A phenylalanine lies among the strands of the target, a helix-hairpin-helix domain-containing protein from Bacillales. Around it are a tyrosine, leucines and several charged side chains, and the starting design, a 79-residue minibinder, lays its first two helices across this surface.

Target sequence: MGSTPLPNIGRPAGNALNHIGITTLEEVSKLDEKTLLKIHGVGPKAVKLLKAEMDQKKLKFQNPEPLAFNPGFAVFGDLKCDNAPKRRVIRDFIIARTAVNKSQLKELITEDFEYETVNGKTVQGFEEFIDSMTTGERTISSLVIETNLSHGKAGASDSVITLNSGSRIHTADFYTFENHKKDAKLKAVKSYLLE

Starting design: MSKKKLKKVEKYAKELLREMKKMKLSEEFAKKLLRSIARSARKSGKNGEDFLEALADNKEDFAELFGDPKDFREFLKKS

Modelled complex:
């Protein structure tokens, strides 16, 4: 596999991609075109330039991965969950939490759901968790799910949220499912957050 | 950096490693996750680097996950 540096696509777009760890055309080709356009600082001109360079290298954008809903920001990374229902629940939870999509969260967690942050409060119960969710004044540019793992009733993920300001929030999350079944909901999440 | 801030980062690293052990992940799975966390933390600037050092200093929990703790620092740097 070759490694082709990004072409000159303008300073805002180049900086935006660099901030989320995309520095090569091969990495851009792991995204879909609509997702690129959602990244703050990446406009249609930059995407057209990337596409032209990709065509010359015989690289193509991916087909969009179907998500449970449109979060309004770019989502990419470890999104494919073929035949892995628990990894799909983890993916959808991360996206719904980031988007503050309460109705989606309601479908993913149990009534006795427990959410804990390191050195923070433990929130117990479905209603308390949902009611604790707020839409901050922060504007999300992108969400990258770097790793999404499941084993038995346990799961783990590593993700990065990039704000429109360029600030990053890294989370490592650990999941406990209610049971081993394919339709299991999340019983608990413990979140380890670095800003 | 104050000693209070370093102690908080060390506690965080210990809690993370214990959670990985509690999940009973295979060694390969735990290494993959930790490499991902290390890569992402490195992108987070100085706080990320402090966190990586705290992870590297937690020999006991690392040894239970991966064996020889002295190889751990090289493991993190390769990520």
């Amino acid at each position: 596999m070759g490694s082709t540096p990004l072409p000159n696509i303008g300073r805002p777009a180049g900086n935006a991609l660099n901030h989320i760890g995309i520095t090569t055309l091969e990495e851009v080709s792991k995204l879909d075109e609509k997702t690129l356009l959602k990244i703050h600082g990446v406009g249609p001109k930059a995407v057209k330039l990337l596409k032209a360079e990709m065509d010359q290298k015989k690289l193509k954008f991916q087909n969009p991965e179907p998500l449970a809903f449109n979060p309004g920001f770019a989502v990419f990374g470890d999104l494919k969950c073929d035949n892995a229902p628990k990894r799909r629940v983890i993916r959808d939870f991360i996206i719904a939490r980031t988007a503050v999509n309460k109705s989606q969260l309601k479908e993913l967690i149990t009534e006795d759901f427990e959410y804990e942050t390191v050195n923070g409060k433990t929130v117990q119960g479905f209603e308390e968790f949902i009611d604790s969710m707020t839409t901050g004044e922060r504007t999300i540019s992108s969400l990258v799910i770097e790793t999404n793992l499941s084993h038995g009733k346990a799961g783990a993920s590593d993700s990065v949220i990039t704000l429109n300001s360029g600030s990053r929030i890294h989370t490592a999350d650990f999941y406990t499912f209610e049971n081993h079944k394919k339709d299991a909901k999340l019983k608990a999440v413990k979140s380890y957050l670095l800003e | 950096m104050s000693k209070k801030k370093l102690k908080k980062v060390e506690k965080y690293a210990k809690e993370l490693l214990r959670e990985m052990k509690k999940m009973k992940l295979s060694e390969e799975f735990a290494k993959k996750l930790l490499r991902s966390i290390a890569r992402s933390a490195r992108k987070s600037g100085k706080n990320g680097e402090d966190f990586l050092e705290a992870l590297a200093d937690n020999k006991e929990d690392f040894a239970e996950l991966f064996g020889d703790p002295k190889d751990f620092r090289e493991f993190l740097k390769k990520s």

All structures and outcomes here are computed predictions, and none has been checked by experiment. The phenylalanine is Phe174; every target residue named below is numbered above 100, and every binder residue below 80. Each trial swaps binder residues in the reference, the best design up to that point.

What does E15N do in helix 1? The variant is expected to bind about as well, so the reference stays. Glu15 rests against the target's Tyr192 and hydrogen-bonds to it through backbone. Asparagine keeps both contacts and adds Val118, suggesting that the charge is dispensable in this pose.

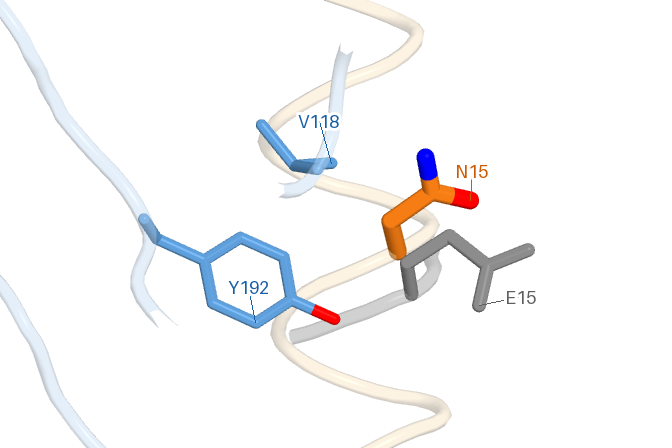
E15N near Val118 and Tyr192, with the old side chain gray, the new one orange and target residues blue. The close-ups each come from a single predicted structure, whose polar contacts are dashed; the text counts only contacts that most of the models share.

How does F29M, in helix 2, fare? It is expected to give a stronger binder and becomes the reference. Phe29 packs against Leu149, whereas the flexible methionine only grazes Leu149 and Ser150, and the binder's Tyr12 loses Leu194. These lighter contacts do not explain the gain.

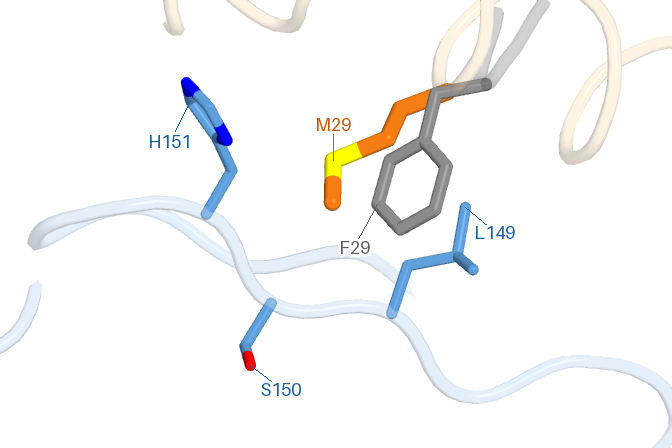
F29M beside the target's Leu149, Ser150 and His151.

Suppose helix 1 takes E19Q and M20Q together? A far weaker binder is expected, and the pair is dropped. In the reference both residues touch Phe174, and Glu19 also meets Tyr192 and forms a salt bridge with Lys190. The variant cannot be placed reliably, leaving the cause open.

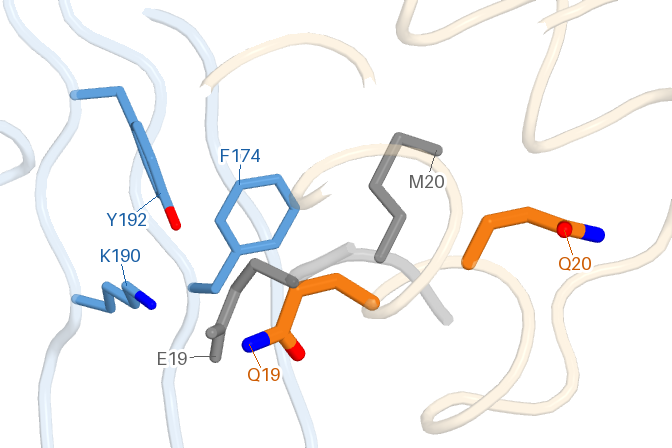
E19Q and M20Q with the target's Phe174, Lys190 and Tyr192.

What follows from Y12F with L16K, in the same helix? This variant is expected to be a far weaker binder and is set aside. Tyr12 lies against Val118 and Leu193, and Leu16 against Phe174 and Tyr192. No dependable pose emerges; burying lysine's charge against aromatic rings is a plausible cost, though untested alone.

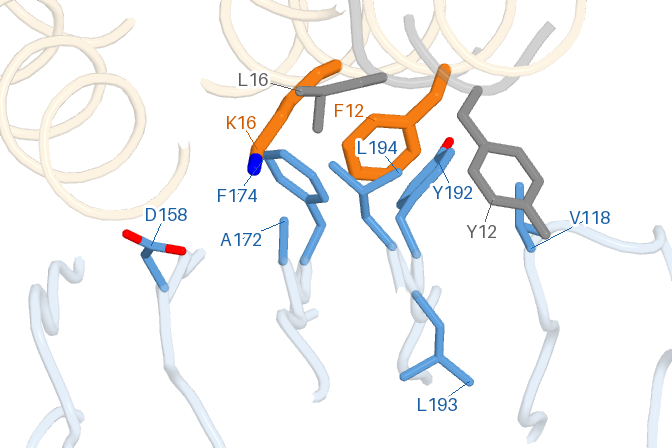
Y12F and L16K near Val118, Phe174, Tyr192 and Leu194.

And E15K in helix 1 with S36V in helix 2? The expectation is a weaker binder, so neither is kept. Lys15 trades Val118 and Tyr192 for a salt bridge to Glu116, but sits near the like charge of Lys190. Val36 touches Asp158 yet lacks the hydroxyl with which serine hydrogen-bonds to it and to Thr147. Ser40 also loses its bond to Asp158. Either repulsion or lost bonds could be responsible.

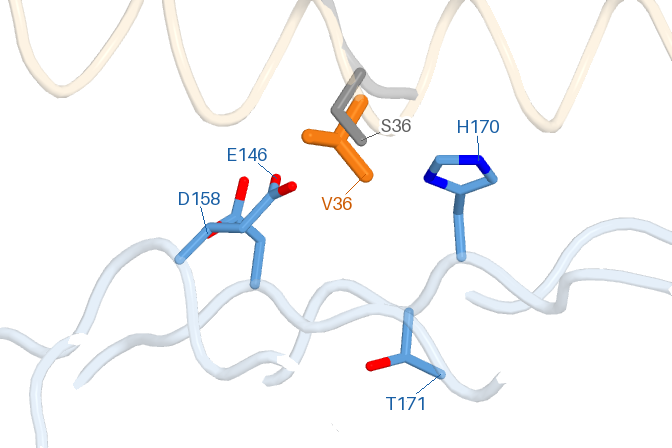
S36V near Asp158 and His170, with the old binder laid onto the new pose.

What happens with L16W and E19K in helix 1? The result is expected to be a far weaker binder, and the reference stands. Leu16 and Glu19 both lie against Phe174 and Tyr192, and their replacements yield no trustworthy pose. Tryptophan may crowd the rings, while lysine may repel Lys190, the glutamate's partner.

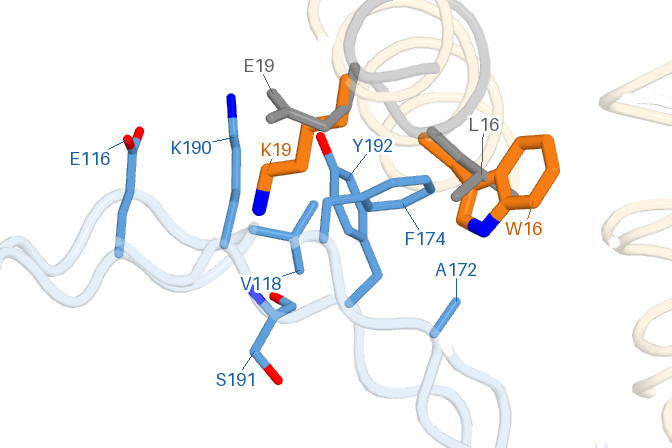
L16W and E19K near Phe174, Lys190 and Tyr192, with the variant laid onto the earlier pose.

Where does Y12F lead when paired with L33Y in helix 2? It leads to what is expected to be a stronger binder, and both swaps carry forward. Phe12 leaves Val118, keeps Leu193 and gains Ala172, Tyr192 and Leu194. Tyr33 retains leucine's contacts with Thr147, Leu149 and Ala156, reaches Asp158 and Phe174, and hydrogen-bonds to the backbone of Ser157. Fuller aromatic coverage probably outweighs lost contacts, including Ser40's bond to Asp158, although neither swap can claim the credit alone.

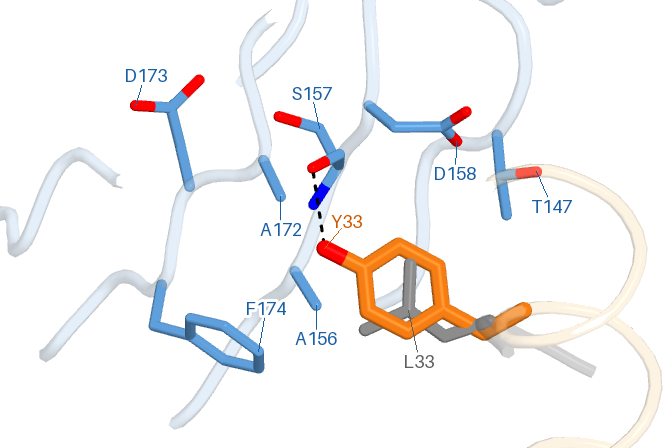
L33Y among Thr147, Ala156, Ser157, Asp158 and Phe174.

How do L16I and Y33L, one in each interface helix, compare? Together they are expected to make a weaker binder and are discarded. Ile16 adds Tyr192 to leucine's contact with Phe174, but Leu33 holds only Thr147. Losing the tyrosine's reach and hydrogen bond seems the likelier cause.

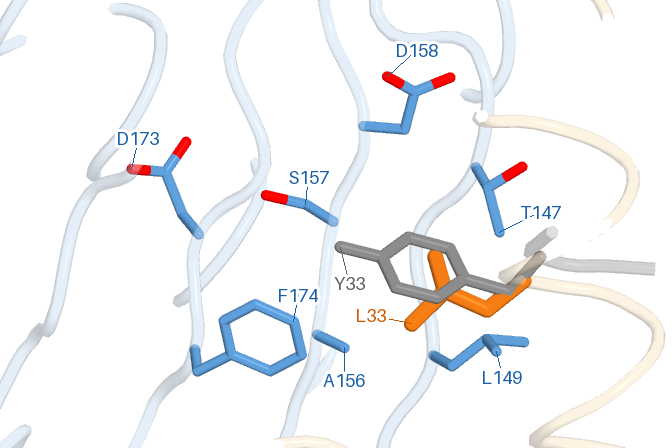
Y33L near Thr147, Ser157, Asp158 and Phe174.

What about E19A with M20E in helix 1? This design is expected to be a stronger binder and takes over as the reference. Ala19 keeps Phe174 but gives up Tyr192 and the Lys190 salt bridge; Glu20 loses methionine's contact with Phe174. Meanwhile Phe12 and Glu15 reach that ring, Lys8 meets Val118, and Glu15 now pairs with Lys190. A smaller residue at 19 may let the helix settle differently, but the swaps are not separated.

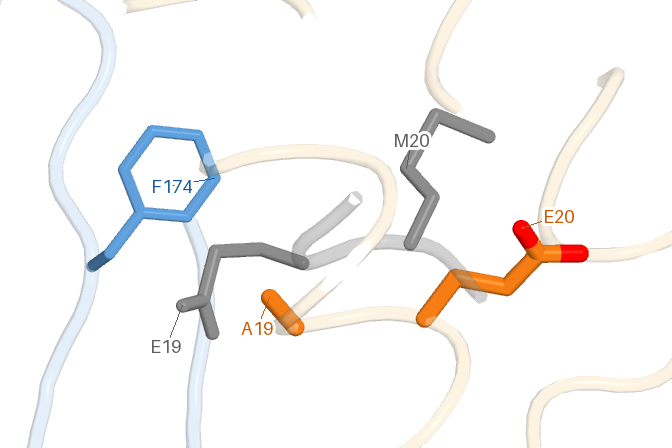
E19A and M20E near Phe174, with the old binder laid onto the new pose.

What comes of K43R in helix 2 and E53A in helix 3? Expected binding is essentially unchanged, and neither is adopted. Lys43 skims Arg168; arginine makes a salt bridge with Glu146 but approaches Arg168's positive charge, so the effects may cancel. Position 53 has no lasting target contact either way.

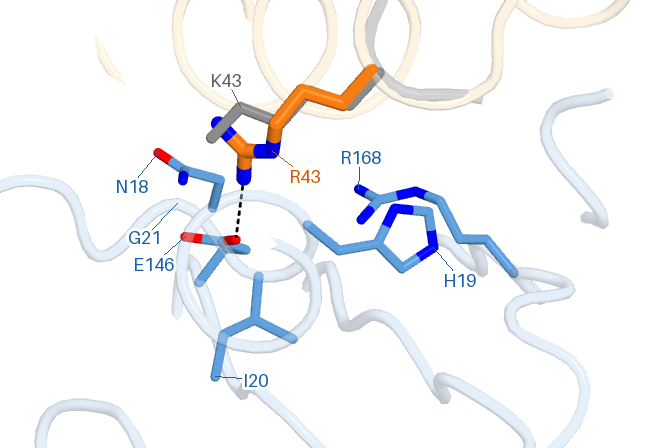
K43R near the target's Glu146 and Arg168.

And if K43R comes with A41L, also in helix 2? Then a far weaker binder is expected, and the reference remains. Ala41 just brushes His170, while leucine presses against His170 and Leu194. Arg43 again pairs with Glu146 and gains a backbone-mediated bond to Arg168, but Ser44 loses its own bond to Arg168. Since the previous trial tolerates K43R, the added bulk at 41 is the main suspect.

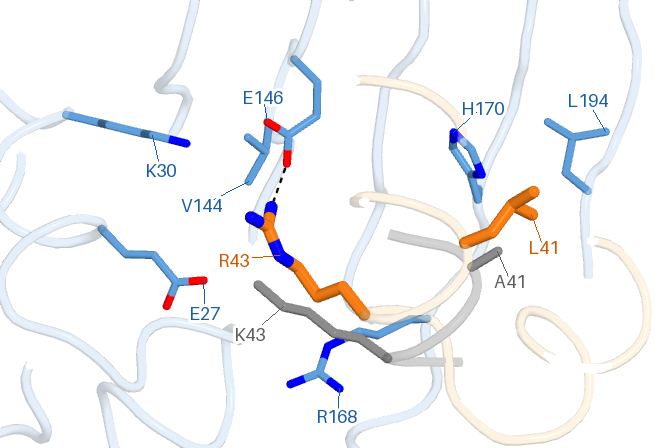
A41L and K43R near Glu146, Arg168, His170 and Leu194.

How does L16W combine with Y33L? The variant is expected to be a far weaker binder and goes no further. It has no reliable pose. Both original residues touch Phe174, so the pair may crowd the ring from helix 1 while withdrawing support from helix 2.

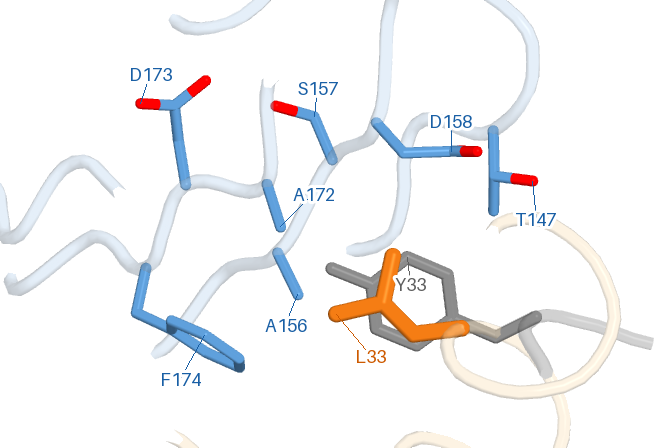
Y33L with the target's Ala156, Ser157, Asp158 and Phe174.

What is the effect of E15M and M23L in helix 1? They are expected to yield a far weaker binder, so both are left behind. Glu15 touches Phe174 and Tyr192 and pairs with Lys190, while Met23 lies along Leu149 to His151 and Ala154 to Ala156. The variant's placement is uncertain; methionine cannot make the salt bridge, and branched leucine may fit the strands less well.

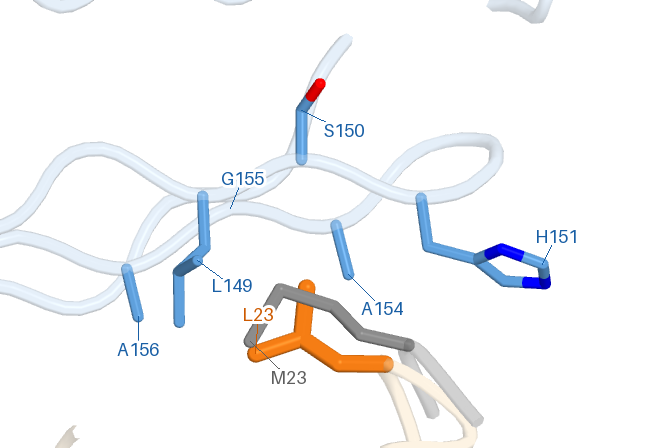
M23L beside Leu149, Ser150, His151, Ala154, Gly155 and Ala156.

What does K32E do alone in helix 2? It is expected to make a far weaker binder and is not retained. Neither side chain contacts the target consistently, though the binder's Leu25 loses Leu149. The charge reversal may act indirectly, but the contacts hardly explain so large an effect.

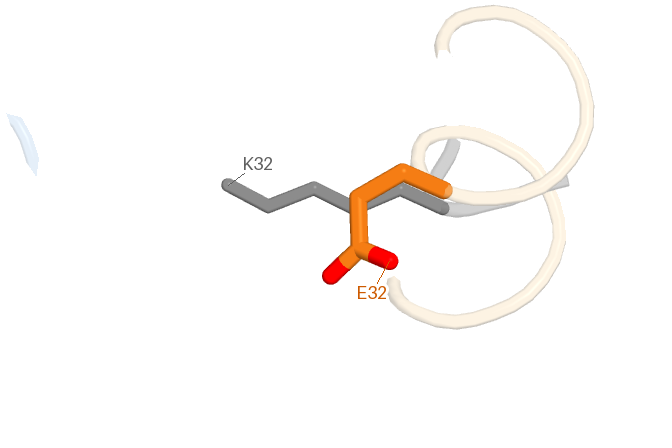
K32E, with no target residue close enough to be drawn.

Suppose the two helices take E15F and K43F? A far weaker binder is the expected result, and the reference is kept. No credible pose appears. Phenylalanine at 15 cannot pair with Lys190, and at 43 it brings a nonpolar ring to a charged neighborhood near Arg168; either could matter.

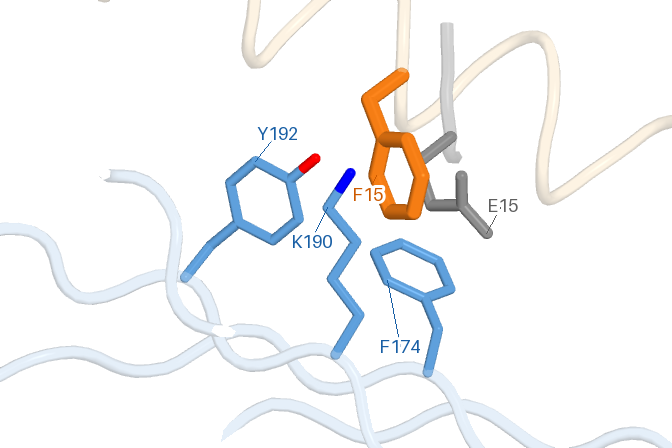
E15F near Phe174, Lys190 and Tyr192.

How does E15L fare alongside Y33L? This pair is expected to produce a far weaker binder and is dropped. The pose is unresolved, but the leucines can supply neither Glu15's salt bridge to Lys190 nor Tyr33's bond to Ser157, which may account for the loss.

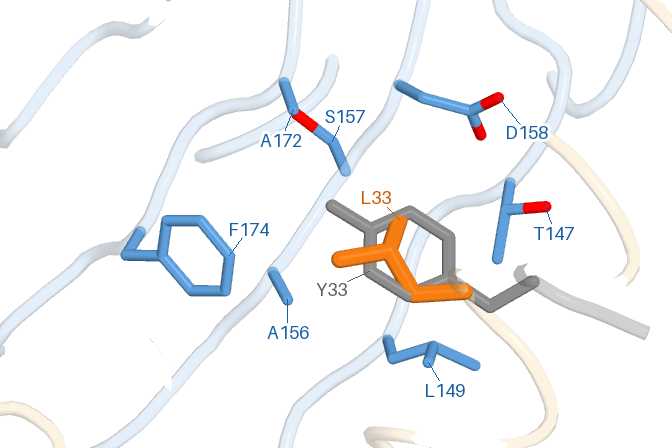
Y33L near Thr147, Leu149, Ser157, Asp158 and Phe174.

The best design overall carries Y12F, E19A, M20E, F29M and L33Y. It has a confidently predicted interface and is expected to be a far stronger binder than the start.

Final design: MSKKKLKKVEKFAKELLRAEKKMKLSEEMAKKYLRSIARSARKSGKNGEDFLEALADNKEDFAELFGDPKDFREFLKKS

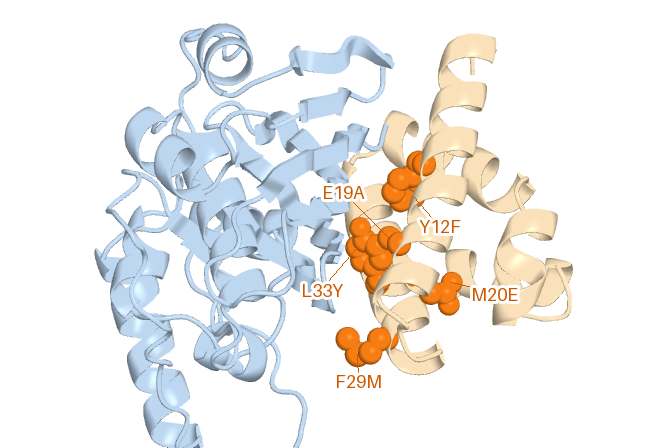
The final complex, with the target pale blue, the binder pale orange and side chains that differ from the start as orange spheres.

Against this target, the predictions favor enclosing Phe174 with an aromatic at binder position 12, leucine at 16, a small residue at 19 and tyrosine at 33, whose hydroxyl can reach the strand backbone. Methionines at 23 and 29 suit the region around Leu149. Polar partners complete the interface: Glu15 for Lys190, Ser36 for Thr147 and Asp158, and Ser44 for Arg168.

The predictions disfavor charge or great bulk at 16, leucine in place of Tyr33, nonpolar replacements for Glu15 once it pairs with Lys190, a larger residue at 41 and glutamate at 32. Only that last warning rests on a single swap; the others are inferred from pairs.